Reading a nanobody interface on a Kelch repeat protein, mutation by mutation

The target is a Kelch repeat protein from Trichostrongylus colubriformis, possibly one domain of it.

Target sequence: MRFDDSNTSFHMKMDSILPYDVEGQCCALHNGYIYIIGGYDGISVTDTIVRYSISDKSSEVLPTRLSTARENHVCEVIFDRYVVVMAGWDGRQALDSVEIFKIIEESPYLIPTGIELSLCQSRNRPASVSIDL

Starting nanobody, the first lead: QVQLVESGGGLVQAGGSLRLSCAASGFTFRLFGMHWYRQAPGKEREWVAAINARGRRTHYADSVKGRFTISRDNAKNTVYLQMNSLKPEDTAVYYCNVIVISRSGILTDYWGQGTQVTVSS

A model of the two together, with the target as the first chain:
């Protein structure tokens, strides 16, 4: 495996594993797959999600897309089951939205939960997640 | 407490249609996406369709695209699955599902008891 402990190693490998050039994407690792989410493709901010198999060294553009195209966002796997995607830039403004997907074992691999959340901003602290229930 | 109650299942001949309903209570329905799953005898439960909170985005498993339509009525707290061109392989118990997030950030799946759909050849 060619991955190291730094995010820089992921960026160096992205050029060779994606079907297109992209910057500002976020990556989430789950069970041997890397989900490469959003970013800027040199033309526009994208809503595309790519699923990369580490073992097969192959990628697939998922049918599932972000509700909002975004770059410079953050994503994370929580509860070993969900991908959370938050914040970033949509090409016009900074985003405070959060999208949550459930990971499943068969296509489309990510299912939008339909949960809609907004980040809470602190004047003197990093942004936090707020939940509108 | 969250409750999901499916209805509308039954016996139908291949090529026929059914409309399933799922009445929801115990949570703010308009804020959450809704899902349908199904489980055929001897098989694992599989995802079928999803609809976002506002009802504007829908998603389908490949096996049902073009035949099934998910919809919702937020005034009635109800999600629907219109099933057309039914095939024997669509025979299953169909489950309504919602994923709710708590104030503490915990995500929980809630399931109905299911409704049986049987498609005869």
């Amino acid at each position: 495996m060619r991955f190291d402990d730094s995010n820089t190693s992921f960026h160096m490998k992205m050029d060779s594993i994606l079907p297109y050039d992209v910057e500002g994407q976020c990556c989430a690792l789950h069970n041997g797959y890397i989900y490469i989410i959003g970013g800027y493709d040199g033309i526009s901010v994208t809503d595309t999600i790519v699923r990369y198999s580490i073992s097969d060294k192959s990628s697939e553009v998922l049918p599932t897309r972000l509700s909002t195209a975004r770059e410079n966002h953050v994503c994370e796997v929580i509860f070993d089951r969900y991908v959370v995607v938050m914040a970033g830039w949509d090409g016009r403004q900074a985003l405070d939205s959060v999208e949550i997907f459930k990971i499943i074992e068969e296509s489309p691999y990510l299912i939008p939960t339909g949960i809609e959340l907004s980040l809470c901003q602190s004047r003197n602290r990093p942004a936090s997640v707020s939940i509108d229930l | 407490q969250v409750q999901l109650v499916e209805s509308g299942g039954g016996l139908v001949q291949a090529g026929g249609s059914l409309r399933l309903s799922c009445a929801a209570s115990g949570f703010t329905f308009r804020l959450f996406g809704m899902h349908w799953y199904r489980q055929a005898p001897g098989k694992e439960r599989e995802w079928v369709a999803a609809i976002n909170a506002r009802g504007r985005r829908t998603h389908y498993a490949d096996s049902v695209k073009g035949r099934f339509t998910i919809s919702r009525d937020n005034a009635k707290n109800t999600v629907y699955l219109q099933m057309n061109s039914l095939k024997p392989e669509d025979t299953a118990v169909y489950y309504c599902n919602v994923i709710v997030i708590s104030r503490s950030g915990i995500l929980t799946d809630y399931w109905g008891q299911g409704t049986q759909v049987t498609v005869s050849s």

The structures and the effects of every mutation described here were computed from models and interface scores, not measured in an experiment; residues are numbered sequentially along each chain.

What happens when a branched greasy side chain in CDR3 is exchanged for a longer, more flexible one, I101->M? Result: the mutation is predicted to be neutral, and the current lead stays as it is. In the lead, the binder's I101 rests against I115 and L133 of the target. M101 leaves both and leans on the target's L117 instead. One hydrophobic contact replaces others, which probably explains why so little changes.

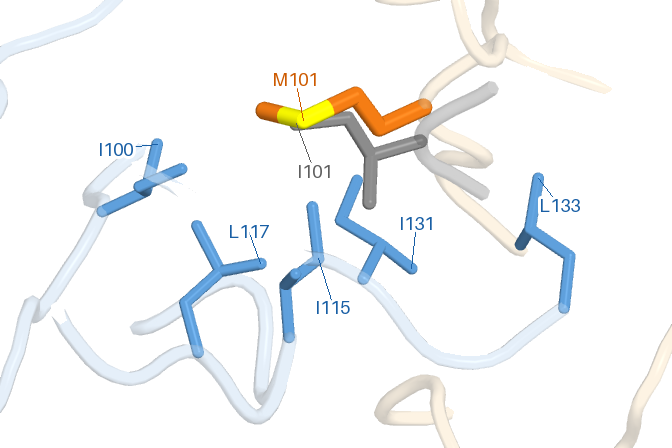
I101->M on the binder, near target residues I100, I115, L117, I131 and L133; the old side chain is gray, the new one orange and the target's residues blue. Only one of the repeated predictions is pictured each time, with dashes for its possible hydrogen bonds; the text follows the consensus of the predictions, so the two can differ.

Now take two mutations together, H35->W in CDR1 and G105->V in CDR3. Does extra bulk at both places help? Result: the candidate is strongly disfavored by the calculation, and the lead is kept. Before the change, H35 makes only light contact with the target's I111, P112 and T113, and G105 only grazes F79. Afterwards the model finds no dependable placement for the binder. Both new side chains are larger, so crowding is a reasonable suspicion, but the pair cannot say which one does the damage.

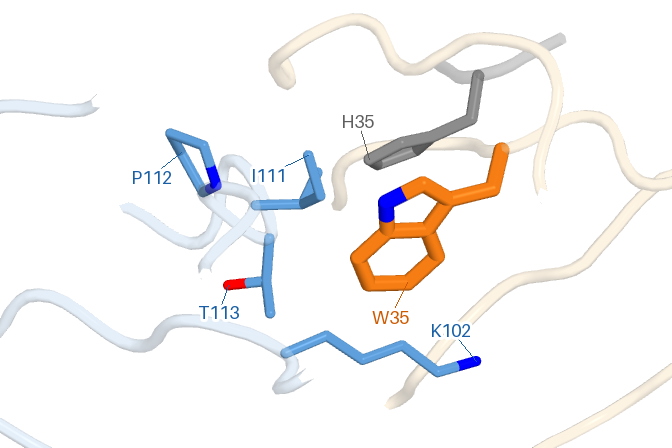
H35->W on the binder, near target residues K102, I111, P112 and T113.

Consider R57 in CDR2, whose side chain hydrogen-bonds to the backbone of the target's S67 and lies against that residue. What if it becomes a leucine, R57->L? Result: predicted to be harmless, with no real gain or loss, so R57 remains in the lead. L57 cannot make the hydrogen bond and keeps only a slight contact with S67. The likely reading is that this polar contact adds little to the modelled interaction.

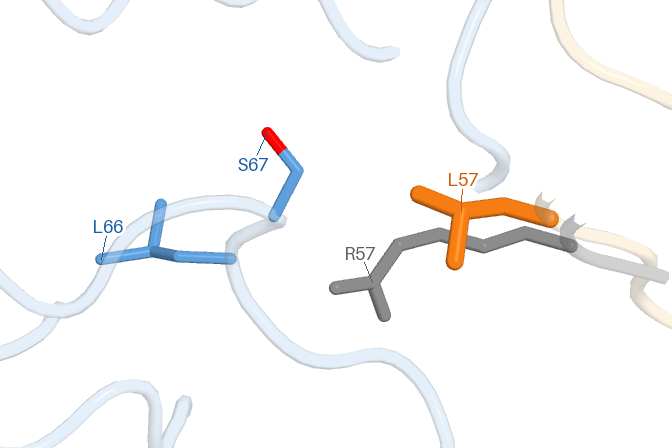
R57->L on the binder, near target residues L66 and S67.

How much room is there at A53, also in CDR2? The candidate A53->V adds just a little hydrophobic bulk. Result: it underperforms in silico by a wide margin, and A53 stays. In the lead this alanine lightly touches the target's G114 and E116. With valine, the predicted complex loses its reliable arrangement. Even a modest increase in size may be too much here.

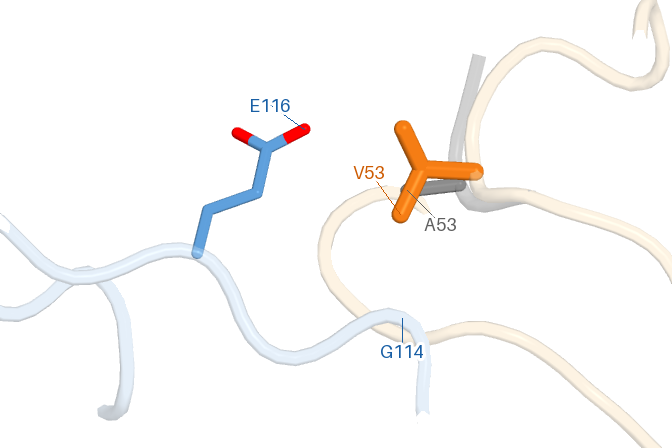
A53->V on the binder, near target residues G114 and E116.

D109 in CDR3 forms a salt bridge with the target's K102. Does a longer acid do the same job, in D109->E? Result: the mutation is predicted to be beneficial, and E109 is carried forward in a new lead. The salt bridge to K102 survives, as expected when the negative charge is kept. In addition, the binder's framework residue Y37 now hydrogen-bonds to K102. That extra bond may account for part of the improvement.

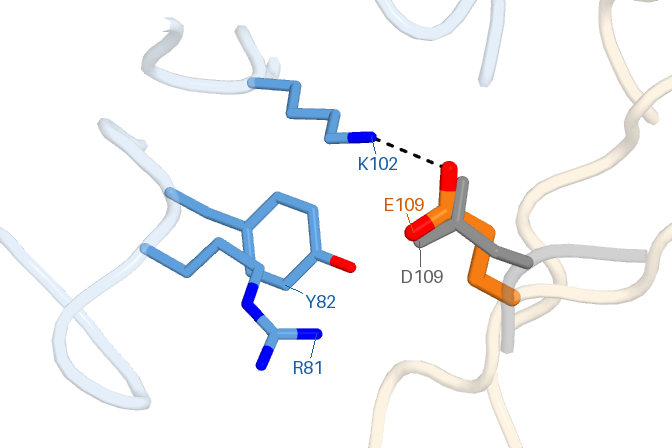
D109->E on the binder, near target residues R81, Y82 and K102.

Return to position 101, this time with a polar side chain: I101->Q. Can an amide stand in for a hydrocarbon? Result: no, the modelled interaction gets much weaker, and I101 is retained. In the current lead I101 has no lasting contact with the target, so the contacts alone do not explain so large a loss. With Q101 the model cannot place the binder with confidence. Glutamine's polarity is a plausible cause, since the hydrophobic methionine was tolerated at this position.

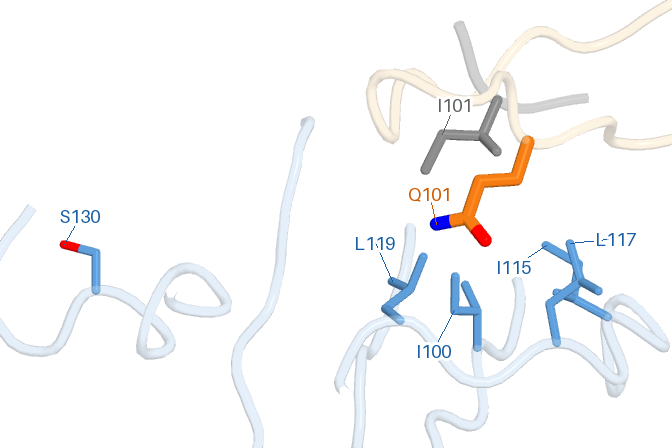
I101->Q on the binder, near target residues I100, I115, L117, L119 and S130.

What if a CDR2 side chain is trimmed away altogether, A50->G? Result: the candidate outperforms the current lead in silico, and G50 joins E109 in the new lead. A50 has only a faint contact with the target's P112, and G50 has no steady contact at all. The contacts therefore do not explain the gain. They show only that the alanine's methyl group is not needed there.

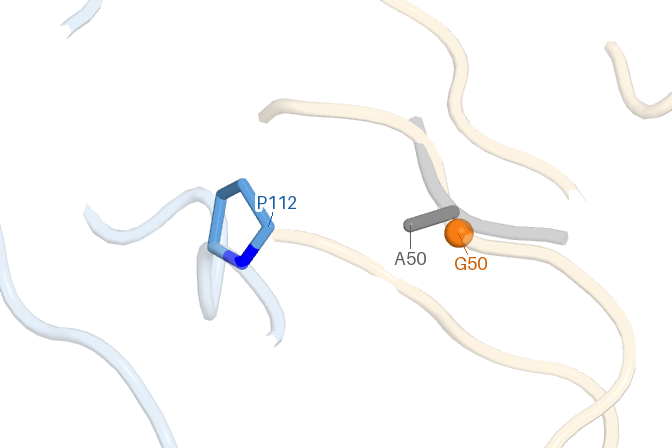
A50->G on the binder, near target residue P112.

Two neighbors in CDR1 change next, M34->I/H35->Y. Does a different aromatic side chain suit position 35? Result: this candidate is predicted to be highly deleterious, and both original residues stay. M34 has no steady contact with the target. H35, however, now uses its side chain to hydrogen-bond to the backbone of the target's T113 and also rests against that residue. The changed binder has no trustworthy placement. Losing the histidine's contacts may matter, but the two mutations are not separated.

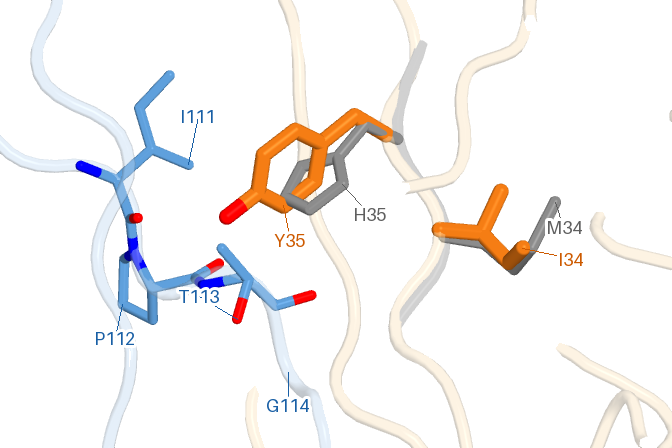
H35->Y and M34->I on the binder, laid onto the earlier design's pose, near target residues I111, P112, T113 and G114.

R54 in CDR2 sits close to the target's E116, touching it only lightly. Would an aromatic ring do better, in R54->Y? Result: it is predicted to be harmful, and R54 is kept. Y54 has the same light contact with E116, so the contact list shows no difference. Charge offers a likely reason: arginine is positive and glutamate negative, and tyrosine gives up that attraction.

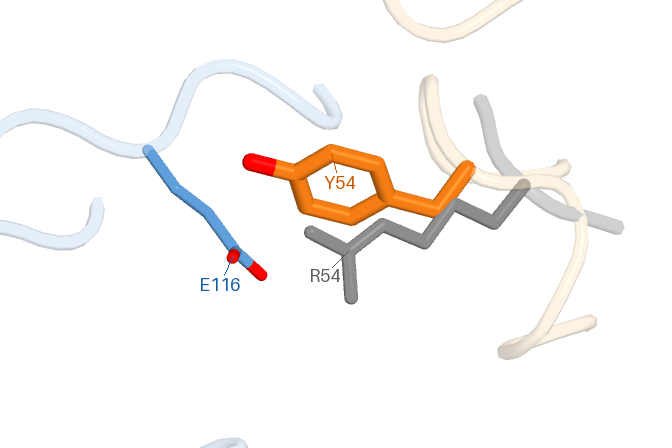
R54->Y on the binder, near target residue E116.

Next comes a pair from two loops, R57->I in CDR2 and I99->A in CDR3. What does the interface lose? Result: the modelled interaction gets far weaker, and neither mutation is adopted. R57 was hydrogen-bonding to S67, through both that residue's backbone and its side chain, while I57 has no steady target contact. I99 was lying against Y82, K102 and T113, while A99 reaches only T113. New contacts between the binder's E109 and the target's Y82 do not make up for this. Since R57->L was neutral earlier, the shortened side chain at 99 is a suspect, but the pair does not prove it.

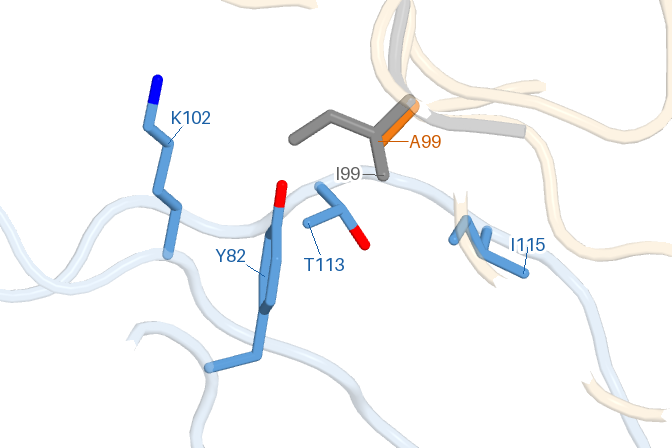
I99->A on the binder, near target residues Y82, K102, T113 and I115.

A53 now shares a backbone-to-backbone hydrogen bond with the target's G114 and leans on E116. Can a large aromatic fit where valine fared badly, in A53->Y? Result: the calculation disfavors it heavily, and the alanine remains. Y53 still lies against E116, but the hydrogen bond with G114 is gone. Tyrosine's bulk probably disturbs the close approach of the two backbones.

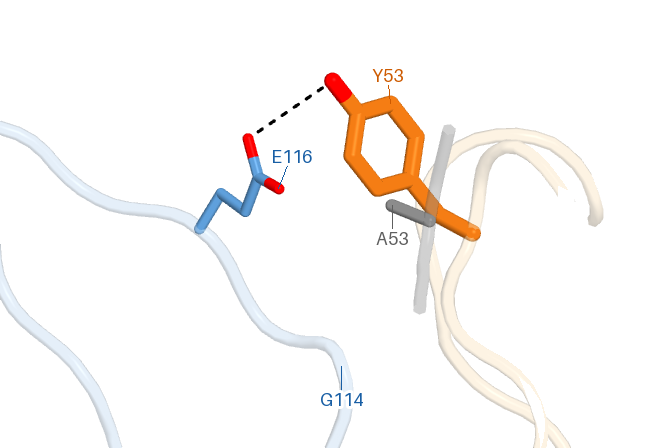
A53->Y on the binder, near target residues G114 and E116.

L107 in CDR3 presses on F79 and Y82 of the target. With aromatic rings on the other side, would a ring on the binder be welcome, in L107->Y? Result: the candidate falls far behind the lead in silico, and L107 stays. No convincing placement survives the change. Tyrosine is larger than leucine and carries a polar hydroxyl, and either property might be unsuited to this greasy spot.

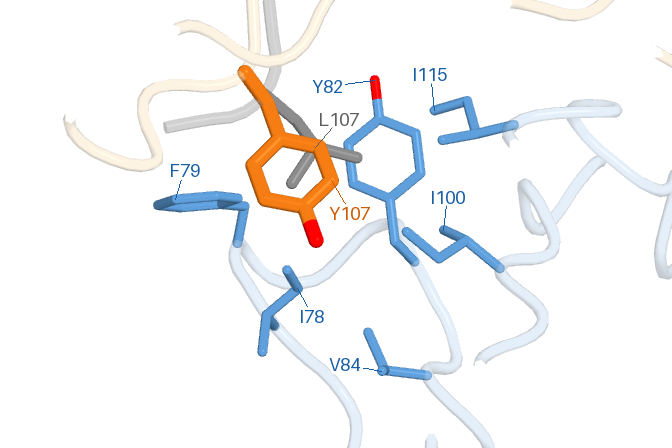
L107->Y on the binder, near target residues I78, F79, Y82, V84, I100 and I115.

If shrinking I99 is risky, what about enlarging it, in I99->Y? Result: also predicted to be very harmful, and I99 is kept. On paper the contacts look richer. Y99 keeps Y82, K102 and T113 and adds I115; L107 also reaches I115, and E109 hydrogen-bonds to Y82. The one listed loss is the bond between the binder's Y37 and the target's K102. That loss may contribute, but the contacts do not fully explain so large a drop. More contacts do not guarantee a better prediction.

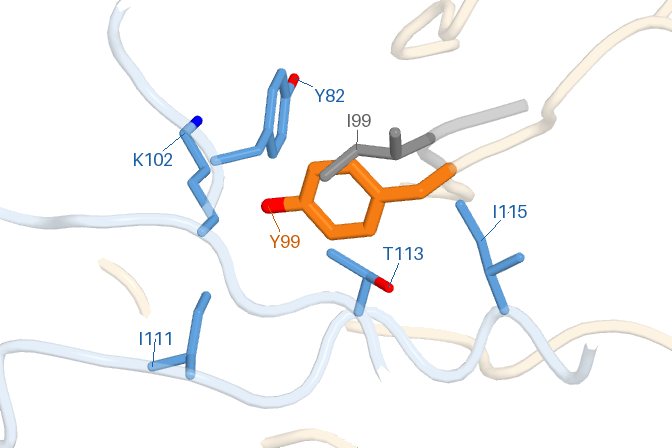
I99->Y on the binder, near target residues Y82, K102, I111, T113 and I115.

I106 in CDR3 has only a slight contact with the target's F79. Does moving a branch along the side chain matter, in I106->L? Result: hardly at all; the mutation is predicted to be neutral, and I106 stays. L106 touches F79 just as lightly. Elsewhere, the binder's I101 loses its contact with L117. Because the two side chains are similar in size and greasiness, a small effect is unsurprising.

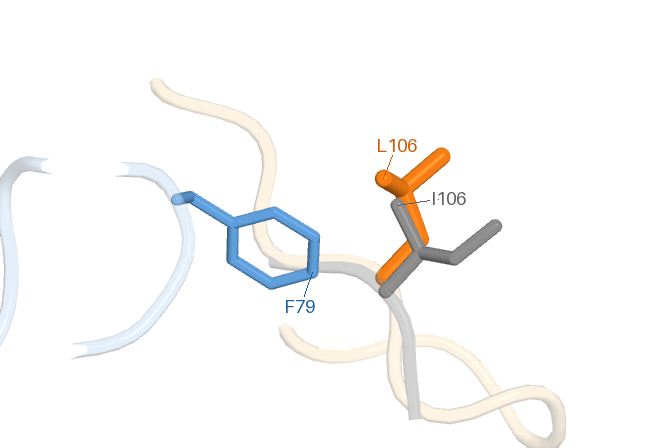
I106->L on the binder, near target residue F79.

G33 in CDR1 has no side chain, and its backbone hydrogen-bonds with the backbone of the target's G114. Can a side chain be added, in G33->V? Result: it is predicted to be severely deleterious, and the glycine is retained. The model no longer gives the binder a dependable position. Valine's added bulk probably interferes where the two chains come close together.

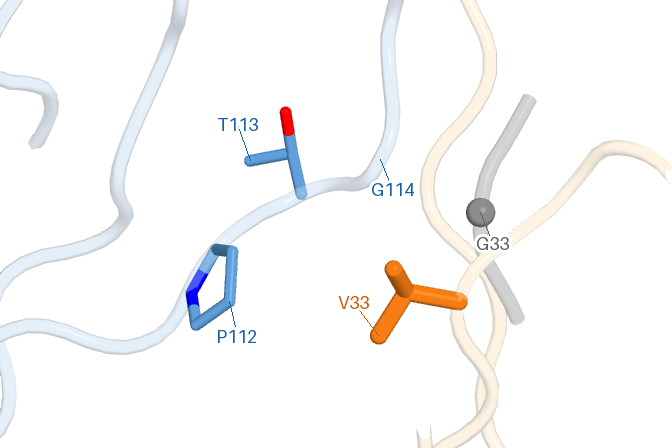
G33->V on the binder, near target residues P112, T113 and G114.

Now a pair, G55->S in CDR2 with I101->L in CDR3. Can a small polar group in one loop go with a subtle hydrophobic change in another? Result: the candidate is favored by the calculation, and both mutations enter the new lead. G55 had no steady target contact. S55 hydrogen-bonds to the target's E116 through its backbone and also through its side chain. Nearby, the binder's N52 leans on G114 and E116, and the backbone of R54 hydrogen-bonds to E116. L101 keeps the contacts with I115 and L117 that I101 had. The new contacts gather around serine, but the two mutations were not tested apart, so the credit is shared.

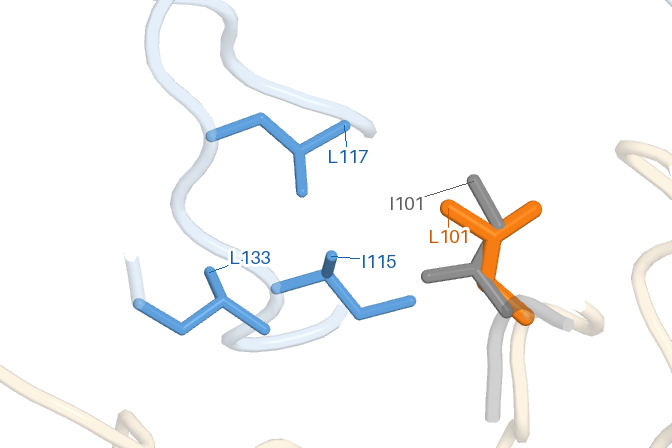
I101->L on the binder, near target residues I115, L117 and L133.

Is the longer acid at 109 still worth having in this altered setting? The candidate E109->D puts the original residue back. Result: the change is predicted to be neutral, and the lead keeps E109. Glutamate forms salt bridges with both R81 and K102 of the target. D109 keeps only the one to K102 and gains a hydrogen bond to Y82, while Y37 loses its bond to K102 and L101 its contact with L117. The retained negative charge may be what matters most, as the other losses cost little in the prediction.

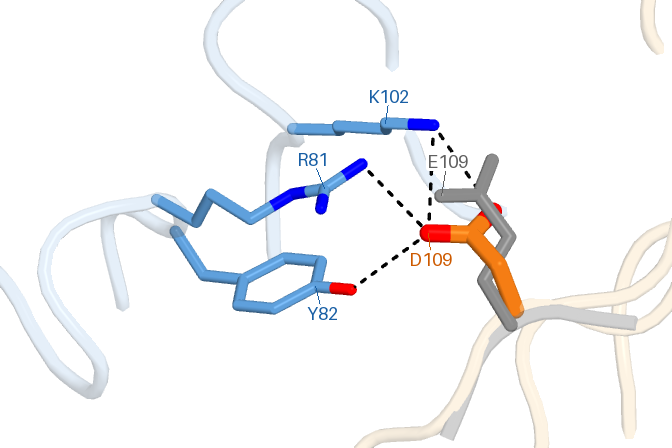
E109->D on the binder, near target residues R81, Y82 and K102.

The best design overall is therefore the lead carrying A50->G, G55->S, I101->L and D109->E, and it is predicted to be far better than the starting nanobody.

Best design sequence: QVQLVESGGGLVQAGGSLRLSCAASGFTFRLFGMHWYRQAPGKEREWVAGINARSRRTHYADSVKGRFTISRDNAKNTVYLQMNSLKPEDTAVYYCNVIVLSRSGILTEYWGQGTQVTVSS

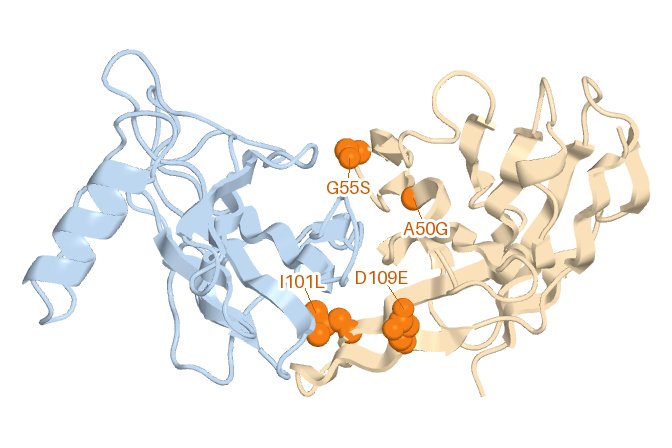
The whole complex of the best design, with the target in pale blue, the binder in pale orange and the side chains that differ from the start as orange spheres.

What, then, does this target want from a binder? The predictions favor a negative charge at 109, facing the target's K102 and R81; glutamate beat aspartate in one setting and merely matched it in another. They favor hydrophobic side chains in CDR3. At 101, isoleucine and methionine score alike and leucine appears in a winning pair, while glutamine does badly. Leucine at 107 and isoleucine at 99 are best left alone: tyrosine is heavily disfavored at both, and alanine at 99 failed as part of a pair.

Where the binder runs close to the target's G114, small residues are favored: glycine at 33 and alanine at 53. Near the target's E116, arginine at 54 is preferred to tyrosine, and serine at 55 looks promising, though it was tried only alongside I101->L. Histidine at 35 is worth keeping for its bond to T113, with some doubt, because both of its replacements came with a second mutation. Glycine at 50 is favored for reasons the contacts do not reveal. Positions 57 and 106 seem more forgiving, since leucine is tolerated at each. Above all, the predictions advise against adding bulk where the backbones meet, and against putting a polar amide at 101.